The target is a tetratricopeptide repeat protein from the DPANN group.

Target sequence: MEIHPIAKLIVNKGISEFDGSMFSEAQRKEIFGQAAEIFFRQGKFEQGIQALEKAGLPLPVNTLKQVADKKMLMGQYQEAYALLAKIGDEKMAEFVRKNFMQ

Starting antibody Fv, numbered sequentially along each chain: VH: QVQLVQSGAEVKKPGSSVKVSCKASGGSIEEMILGWVRQAPGQGLEWVGSVIVFNELANYARKFQGRVTITADKSSNIAYMELTSLRFEDTAVYYCARIQPGKPREDGQPPKGYMDVWGQGTTVTVSS VL: QSALTQPPSASGSPGQSVTISCTGTYNEIRKLDGVSWYQQHAGKVPKLMIFEDKKRSSGVPDRFSGSKSGNTASLTVSGLQAEDEADYYCSSNLQRLFDYVFGGGTKLTVL

All structures and outcomes described here are computed predictions, unverified by measurement.

Trial 1. What happens when heavy-chain F54W enlarges an aromatic ring in CDR-H2?

Result: The prediction is essentially unchanged, so the starting design remains the current lead. Phenylalanine rests against target K91, M92 and F95, while tryptophan keeps K91 and M92 but loses F95. A backbone hydrogen bond between light-chain L97 and target L73 also disappears. The larger ring seems to offer no advantage.

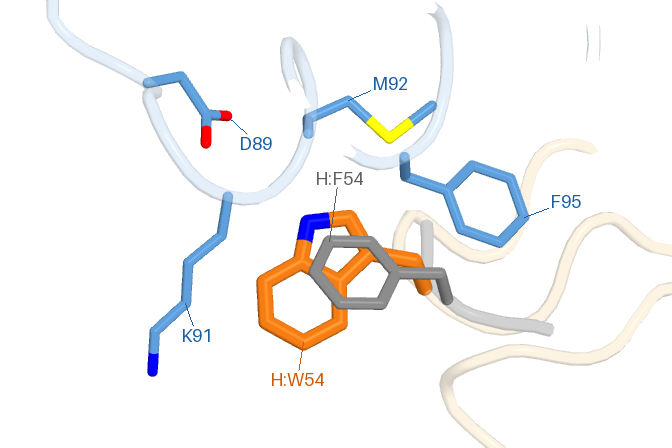
Heavy-chain F54W near target K91, M92 and F95, with the old side chain gray, the new one orange and target residues blue. Only one of the repeated predictions is pictured each time, with dashes for its possible hydrogen bonds; the text goes by what most predictions agree on, which may be fewer bonds.

Trial 2. How do heavy-chain L57F and A58W in CDR-H2 fare with P104T in CDR-H3?

Result: They bring a large predicted loss and are dropped. In the current lead, heavy-chain L57 lies against target D69 and L73, heavy-chain A58 grazes target L73, and heavy-chain P104 meets target M101 and Q102. The variant cannot be placed reliably, so its contacts are unknown. The added aromatics may crowd CDR-H2, or losing proline may loosen CDR-H3.

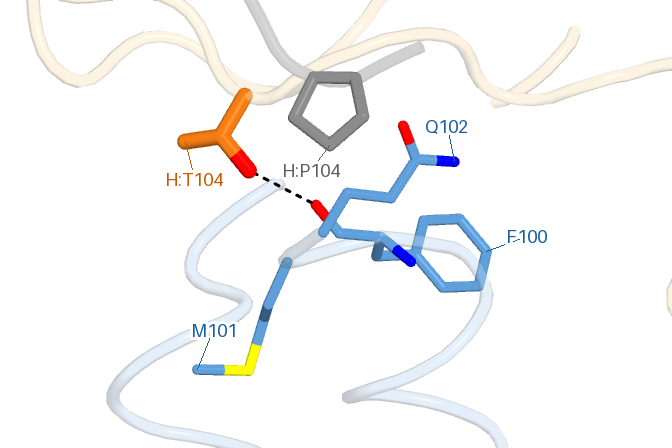
Heavy-chain P104T beside target F100, M101 and Q102.

Trial 3. What if heavy-chain I52T and P110E bring polar groups into CDR-H2 and CDR-H3?

Result: The pair comes out far behind in the prediction and is set aside. Heavy-chain I52 ordinarily contacts target F95 and F100, and heavy-chain P110 leans on target Y77. No dependable arrangement emerges for the variant. A small hydroxyl-bearing residue and an acid plausibly suit these aromatic surfaces less well, though their effects cannot be separated.

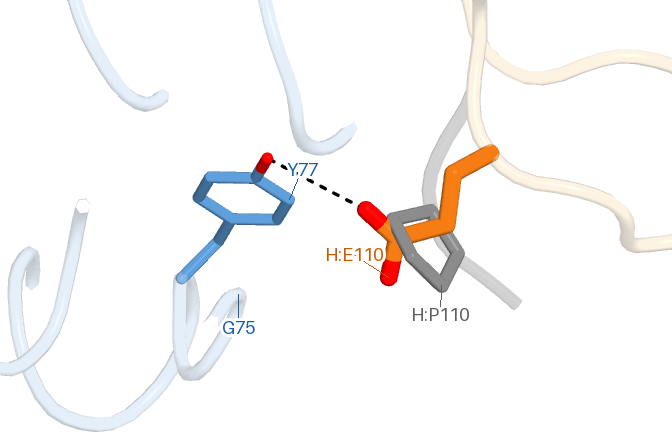
Heavy-chain P110E with target G75 and Y77.

Trial 4. What does heavy-chain L57G, which removes a CDR-H2 side chain, do alone?

Result: The variant is predicted to bind far more weakly, so leucine stays. Glycine has nothing to replace leucine's packing against target D69 and L73, and the modelled complex becomes uncertain. Lost nonpolar contact is a likely cause, perhaps compounded by a more flexible backbone.

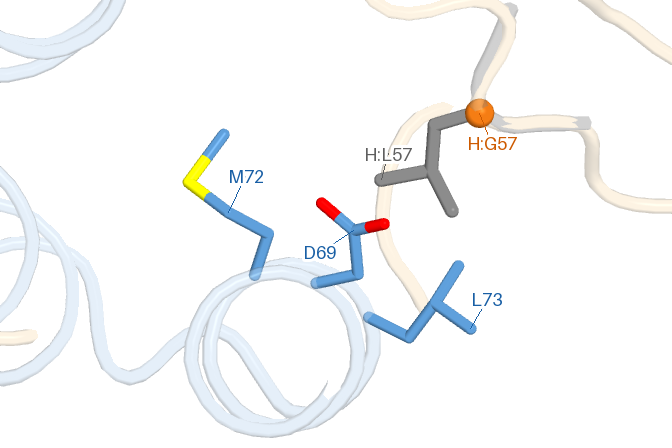
Heavy-chain L57G, overlaid on the earlier design's pose, near target D69, M72 and L73.

Trial 5. How does the target respond to heavy-chain I52W in CDR-H2?

Result: This substitution underperforms by a wide margin in silico and is discarded. Isoleucine sits against target F95 and F100, whereas the tryptophan variant has no trustworthy placement. Aromatic rings can pair well, but only with room to align, and this space may be too tight for an indole.

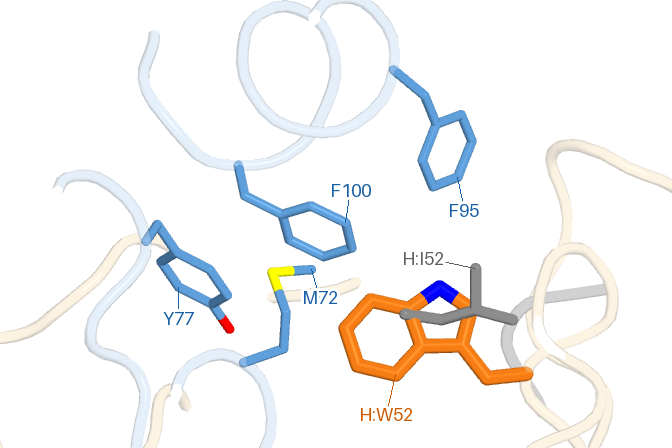
Heavy-chain I52W among target M72, Y77, F95 and F100.

Trial 6. What follows when heavy-chain Q109I exchanges an amide for a branched hydrocarbon in CDR-H3?

Result: There is a predicted gain, and this variant becomes the current lead. Neither glutamine nor isoleucine keeps a consistent contact with the target, so direct contacts do not explain it. An effect on loop shape is one possibility.

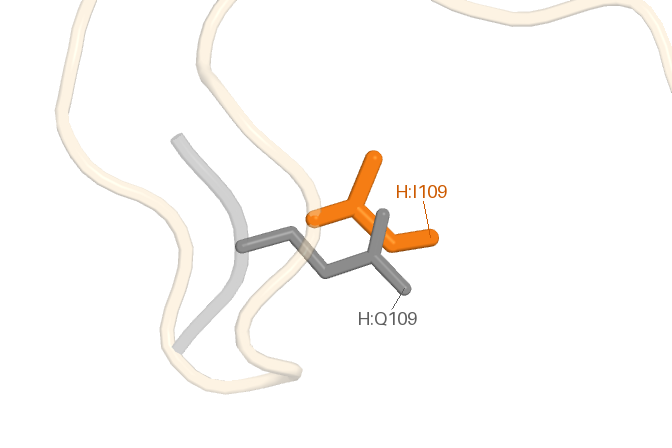
Heavy-chain Q109I, with the previous binder overlaid on the new pose and no target residue near enough to draw.

Trial 7. What comes of combining heavy-chain L57I in CDR-H2, heavy-chain P101G in CDR-H3 and light-chain L97Y in CDR-L3?

Result: The combination falls far behind the current lead in the prediction and is not kept. Beforehand, heavy-chain L57 contacts target D69 and L73, heavy-chain P101 meets target F100, and light-chain L97 touches target Y77 and F100. Afterward, the binding geometry is unresolved. Altered branching, a looser loop or tyrosine's bulk could each disturb the fit.

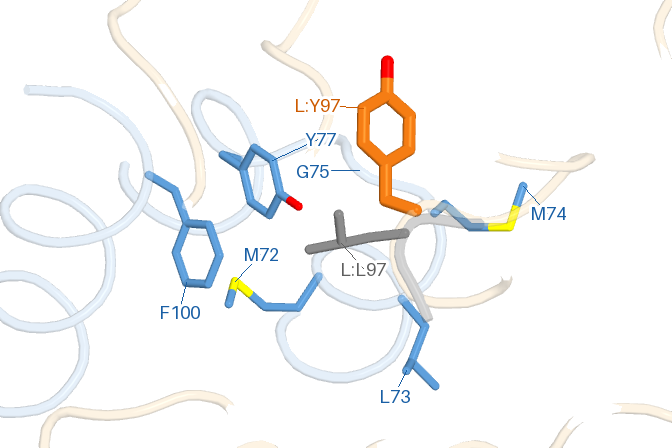
Light-chain L97Y near target L73, Y77 and F100.

Trial 8. Where do heavy-chain F54L in CDR-H2 and P110I in CDR-H3 take the design?

Result: It is predicted to bind more tightly, and both substitutions join the current lead. Leucine preserves phenylalanine's contacts with target K91, M92 and F95, suggesting that a ring is unnecessary here. At heavy-chain position 110, proline only brushes target G75, while isoleucine lightly reaches target L73, M74, G75 and Y77.

Elsewhere, heavy-chain E30 gains a salt bridge to target K91, and heavy-chain I33 settles against target F95. The pair may let neighboring CDR-H1 seat better, but neither substitution can take the credit alone.

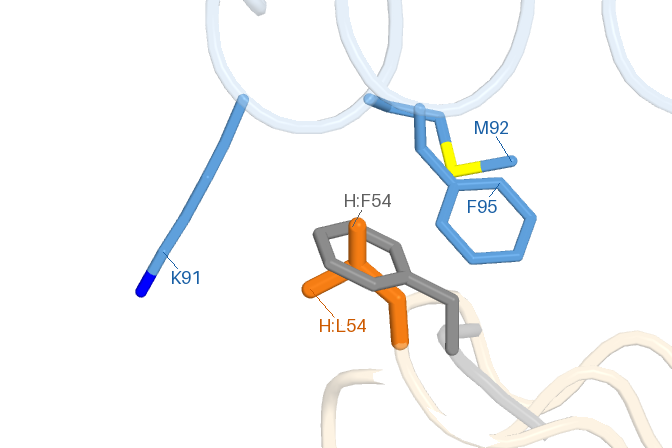
Heavy-chain F54L beside target K91, M92 and F95.

Trial 9. What is the effect of heavy-chain I33R in CDR-H1 with light-chain L97S in CDR-L3?

Result: The variant underperforms in silico, and the current lead stands. Heavy-chain I33 packs against target F95, but arginine merely skims target F100. Light-chain L97 contacts target L73 and F100, while serine holds no lasting contact. New packing appears between heavy-chain I52, L57 and N59 and target F100, M72 and L73, respectively, yet it apparently cannot make up for the lost hydrophobic side chains.

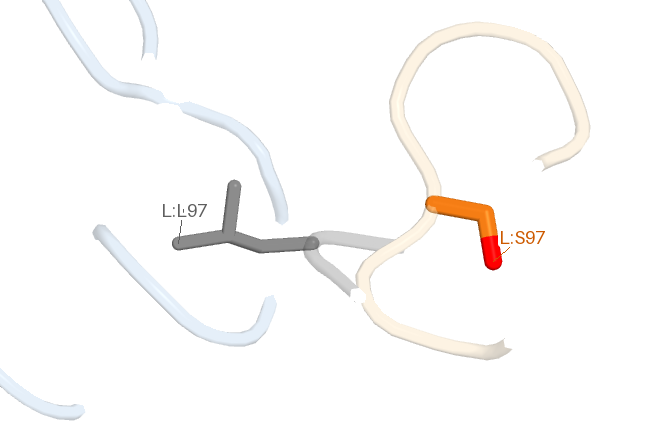
Light-chain L97S, with the previous binder overlaid on the new pose and no target residue within drawing range.

Trial 10. How do heavy-chain N55D and L57R in CDR-H2 behave alongside light-chain F98W in CDR-L3?

Result: Predicted binding is much weaker, and none is carried forward. In the current lead, heavy-chain N55 hydrogen-bonds to target D69 and touches target M92, heavy-chain L57 meets target D69 and L73, and light-chain F98 rests on target F100. The variant yields no reliable complex. Aspartate would replace a hydrogen-bond donor with a negative charge beside target D69, a plausible penalty. Arginine could in principle pair with that acid, but nothing here shows it doing so.

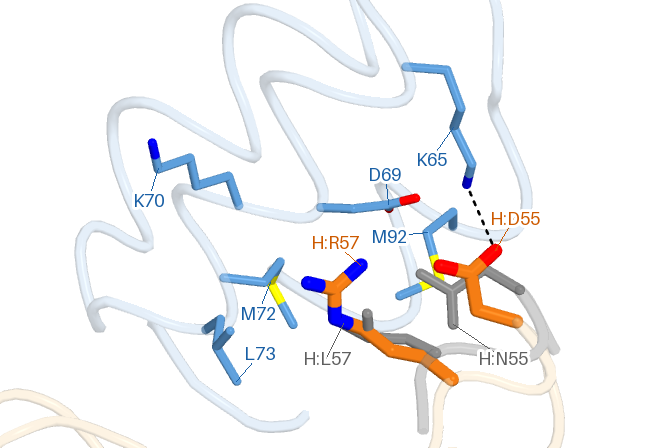
Heavy-chain N55D and L57R near target D69, L73 and M92.

Trial 11. What does reversing a CDR-H3 charge with heavy-chain K112D do?

Result: The prediction comes out about level, and the current lead keeps its lysine. Neither side chain engages the target steadily, which may be why the sign of the charge matters little here.

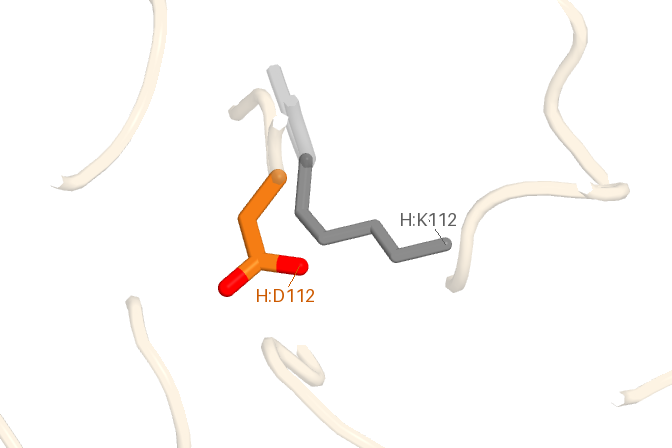
Heavy-chain K112D, with no target residue close enough to show.

Trial 12. What happens when CDR-H3 receives heavy-chain G102I, K103P and P111A together?

Result: The variant outperforms the current lead in silico and replaces it. At heavy-chain position 103, a lysine with no stable contact gives way to a proline lying against target F100. Heavy-chain A111 retains the old proline's packing with target Y77, adds a hydrogen bond to it through the binder's backbone, and reaches target F100. Heavy-chain I102 loses glycine's faint touch on target N99, and heavy-chain P104 shifts from target Q102 to Y77.

Proline restricts the backbone and lacks an amide hydrogen, so adding one and removing another may reshape the loop around the target's rings. The share due to each substitution is unknown.

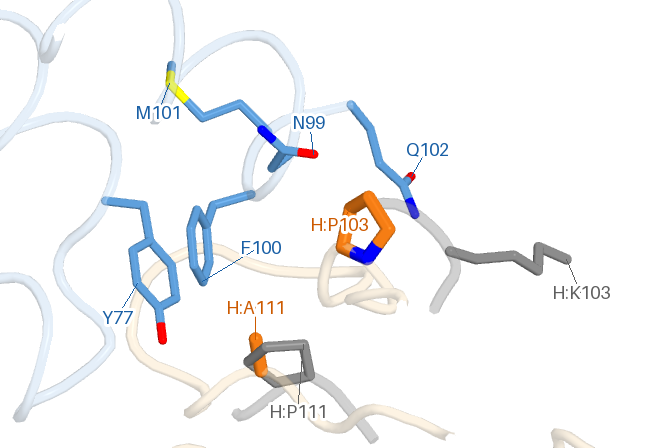
Heavy-chain P111A and K103P with target Y77, N99, F100 and Q102.

Trial 13. How does heavy-chain E31D in CDR-H1 play out with G108N in CDR-H3?

Result: The two designs roughly tie in the prediction, leaving the current lead in place. Either acid at heavy-chain position 31 just grazes target F95. Asparagine keeps glycine's backbone hydrogen bond to the backbone of target G75, a bond that needs no side chain. Heavy-chain D107 loses its packing with target Q76 and its hydrogen bonds to the backbone of target Y77 and Q78, without an evident net cost.

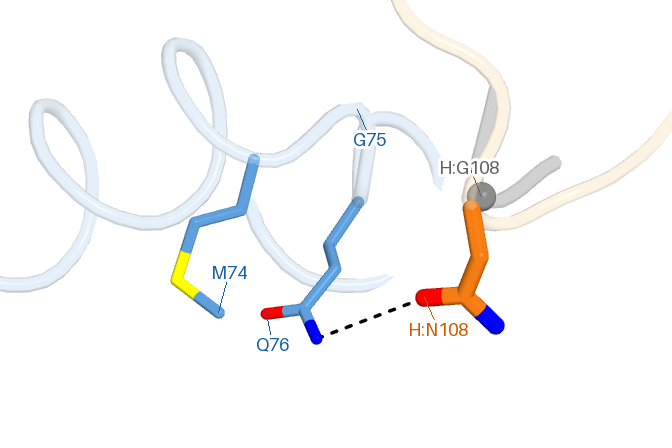
Heavy-chain G108N beside target M74, G75 and Q76.

Trial 14. What about heavy-chain I33V, L54K and R105Y, in CDR-H1, CDR-H2 and CDR-H3 respectively?

Result: The predicted loss is large, and the set is dropped. Heavy-chain I33 and L54 both contact target F95, with the leucine also meeting target K91 and M92, while heavy-chain R105 has no regular target partner. The variant's placement is too uncertain to read. Valine may fall short of target F95, and lysine may be repelled by target K91.

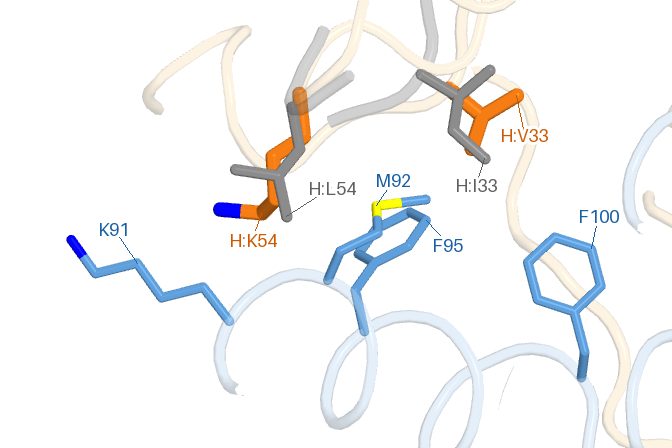
Heavy-chain L54K and I33V near target K91, M92, F95 and F100.

Trial 15. How does the design fare with heavy-chain E30K in CDR-H1, L54I in CDR-H2 and P103G in CDR-H3?

Result: It comes out behind in the prediction, so the current lead is retained. Heavy-chain E30K turns the salt bridge with target K91 into a meeting of positive charges. Isoleucine keeps leucine's contacts with target K91, M92 and F95. Glycine only brushes target N99 and F100, where proline packs against the latter. Repulsion and lost packing are the likeliest explanations, though neither is tested alone.

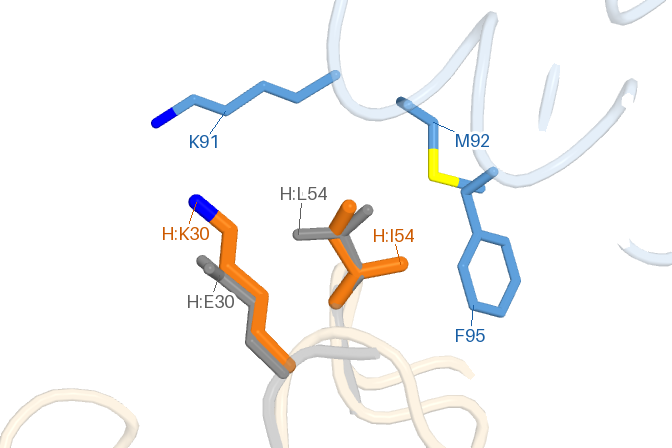
Heavy-chain L54I and E30K with target K91, M92 and F95.

The best design overall comes from trial 12 and carries heavy-chain F54L, G102I, K103P, Q109I, P110I and P111A. It comes out far ahead of the start in the prediction, with moderate confidence in its modelled interface.

Final sequence: VH: QVQLVQSGAEVKKPGSSVKVSCKASGGSIEEMILGWVRQAPGQGLEWVGSVIVLNELANYARKFQGRVTITADKSSNIAYMELTSLRFEDTAVYYCARIQPIPPREDGIIAKGYMDVWGQGTTVTVSS VL: QSALTQPPSASGSPGQSVTISCTGTYNEIRKLDGVSWYQQHAGKVPKLMIFEDKKRSSGVPDRFSGSKSGNTASLTVSGLQAEDEADYYCSSNLQRLFDYVFGGGTKLTVL

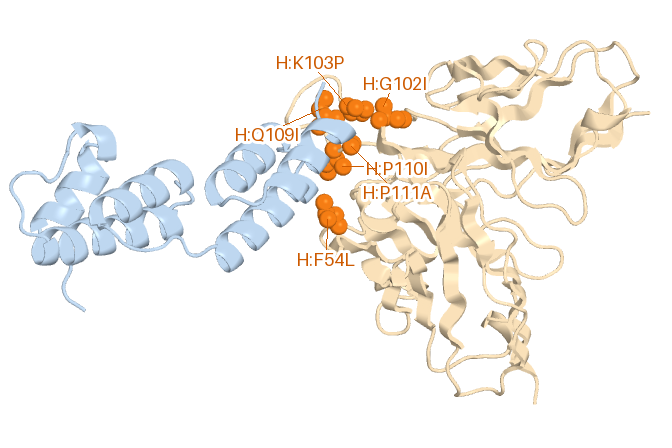
The whole final complex, with the target pale blue, the binder pale orange and side chains that differ from the start as orange spheres.

Against this target, the predictions favor closely fitting nonpolar side chains with a few matched polar partners. Aliphatic heavy-chain I33, I52 and L54 gather around target F95, while heavy-chain L57 and light-chain L97 cover target L73. Compact heavy-chain P103, P104 and A111, together with aromatic light-chain F98, engage the surface formed by target Y77 and F100. The favored polar pattern is an acid at heavy-chain position 30 for target K91, a neutral hydrogen-bond donor at heavy-chain position 55 for target D69, and a CDR-H3 backbone able to bond with target G75 and Y77.

The predictions argue most directly against removing the side chain at heavy-chain position 57 or placing tryptophan at heavy-chain position 52. Less certainly, because the substitutions come in groups, they also disfavor positive charge beside target K91, negative charge beside target D69, and polar replacements for the binder's hydrophobic contacts.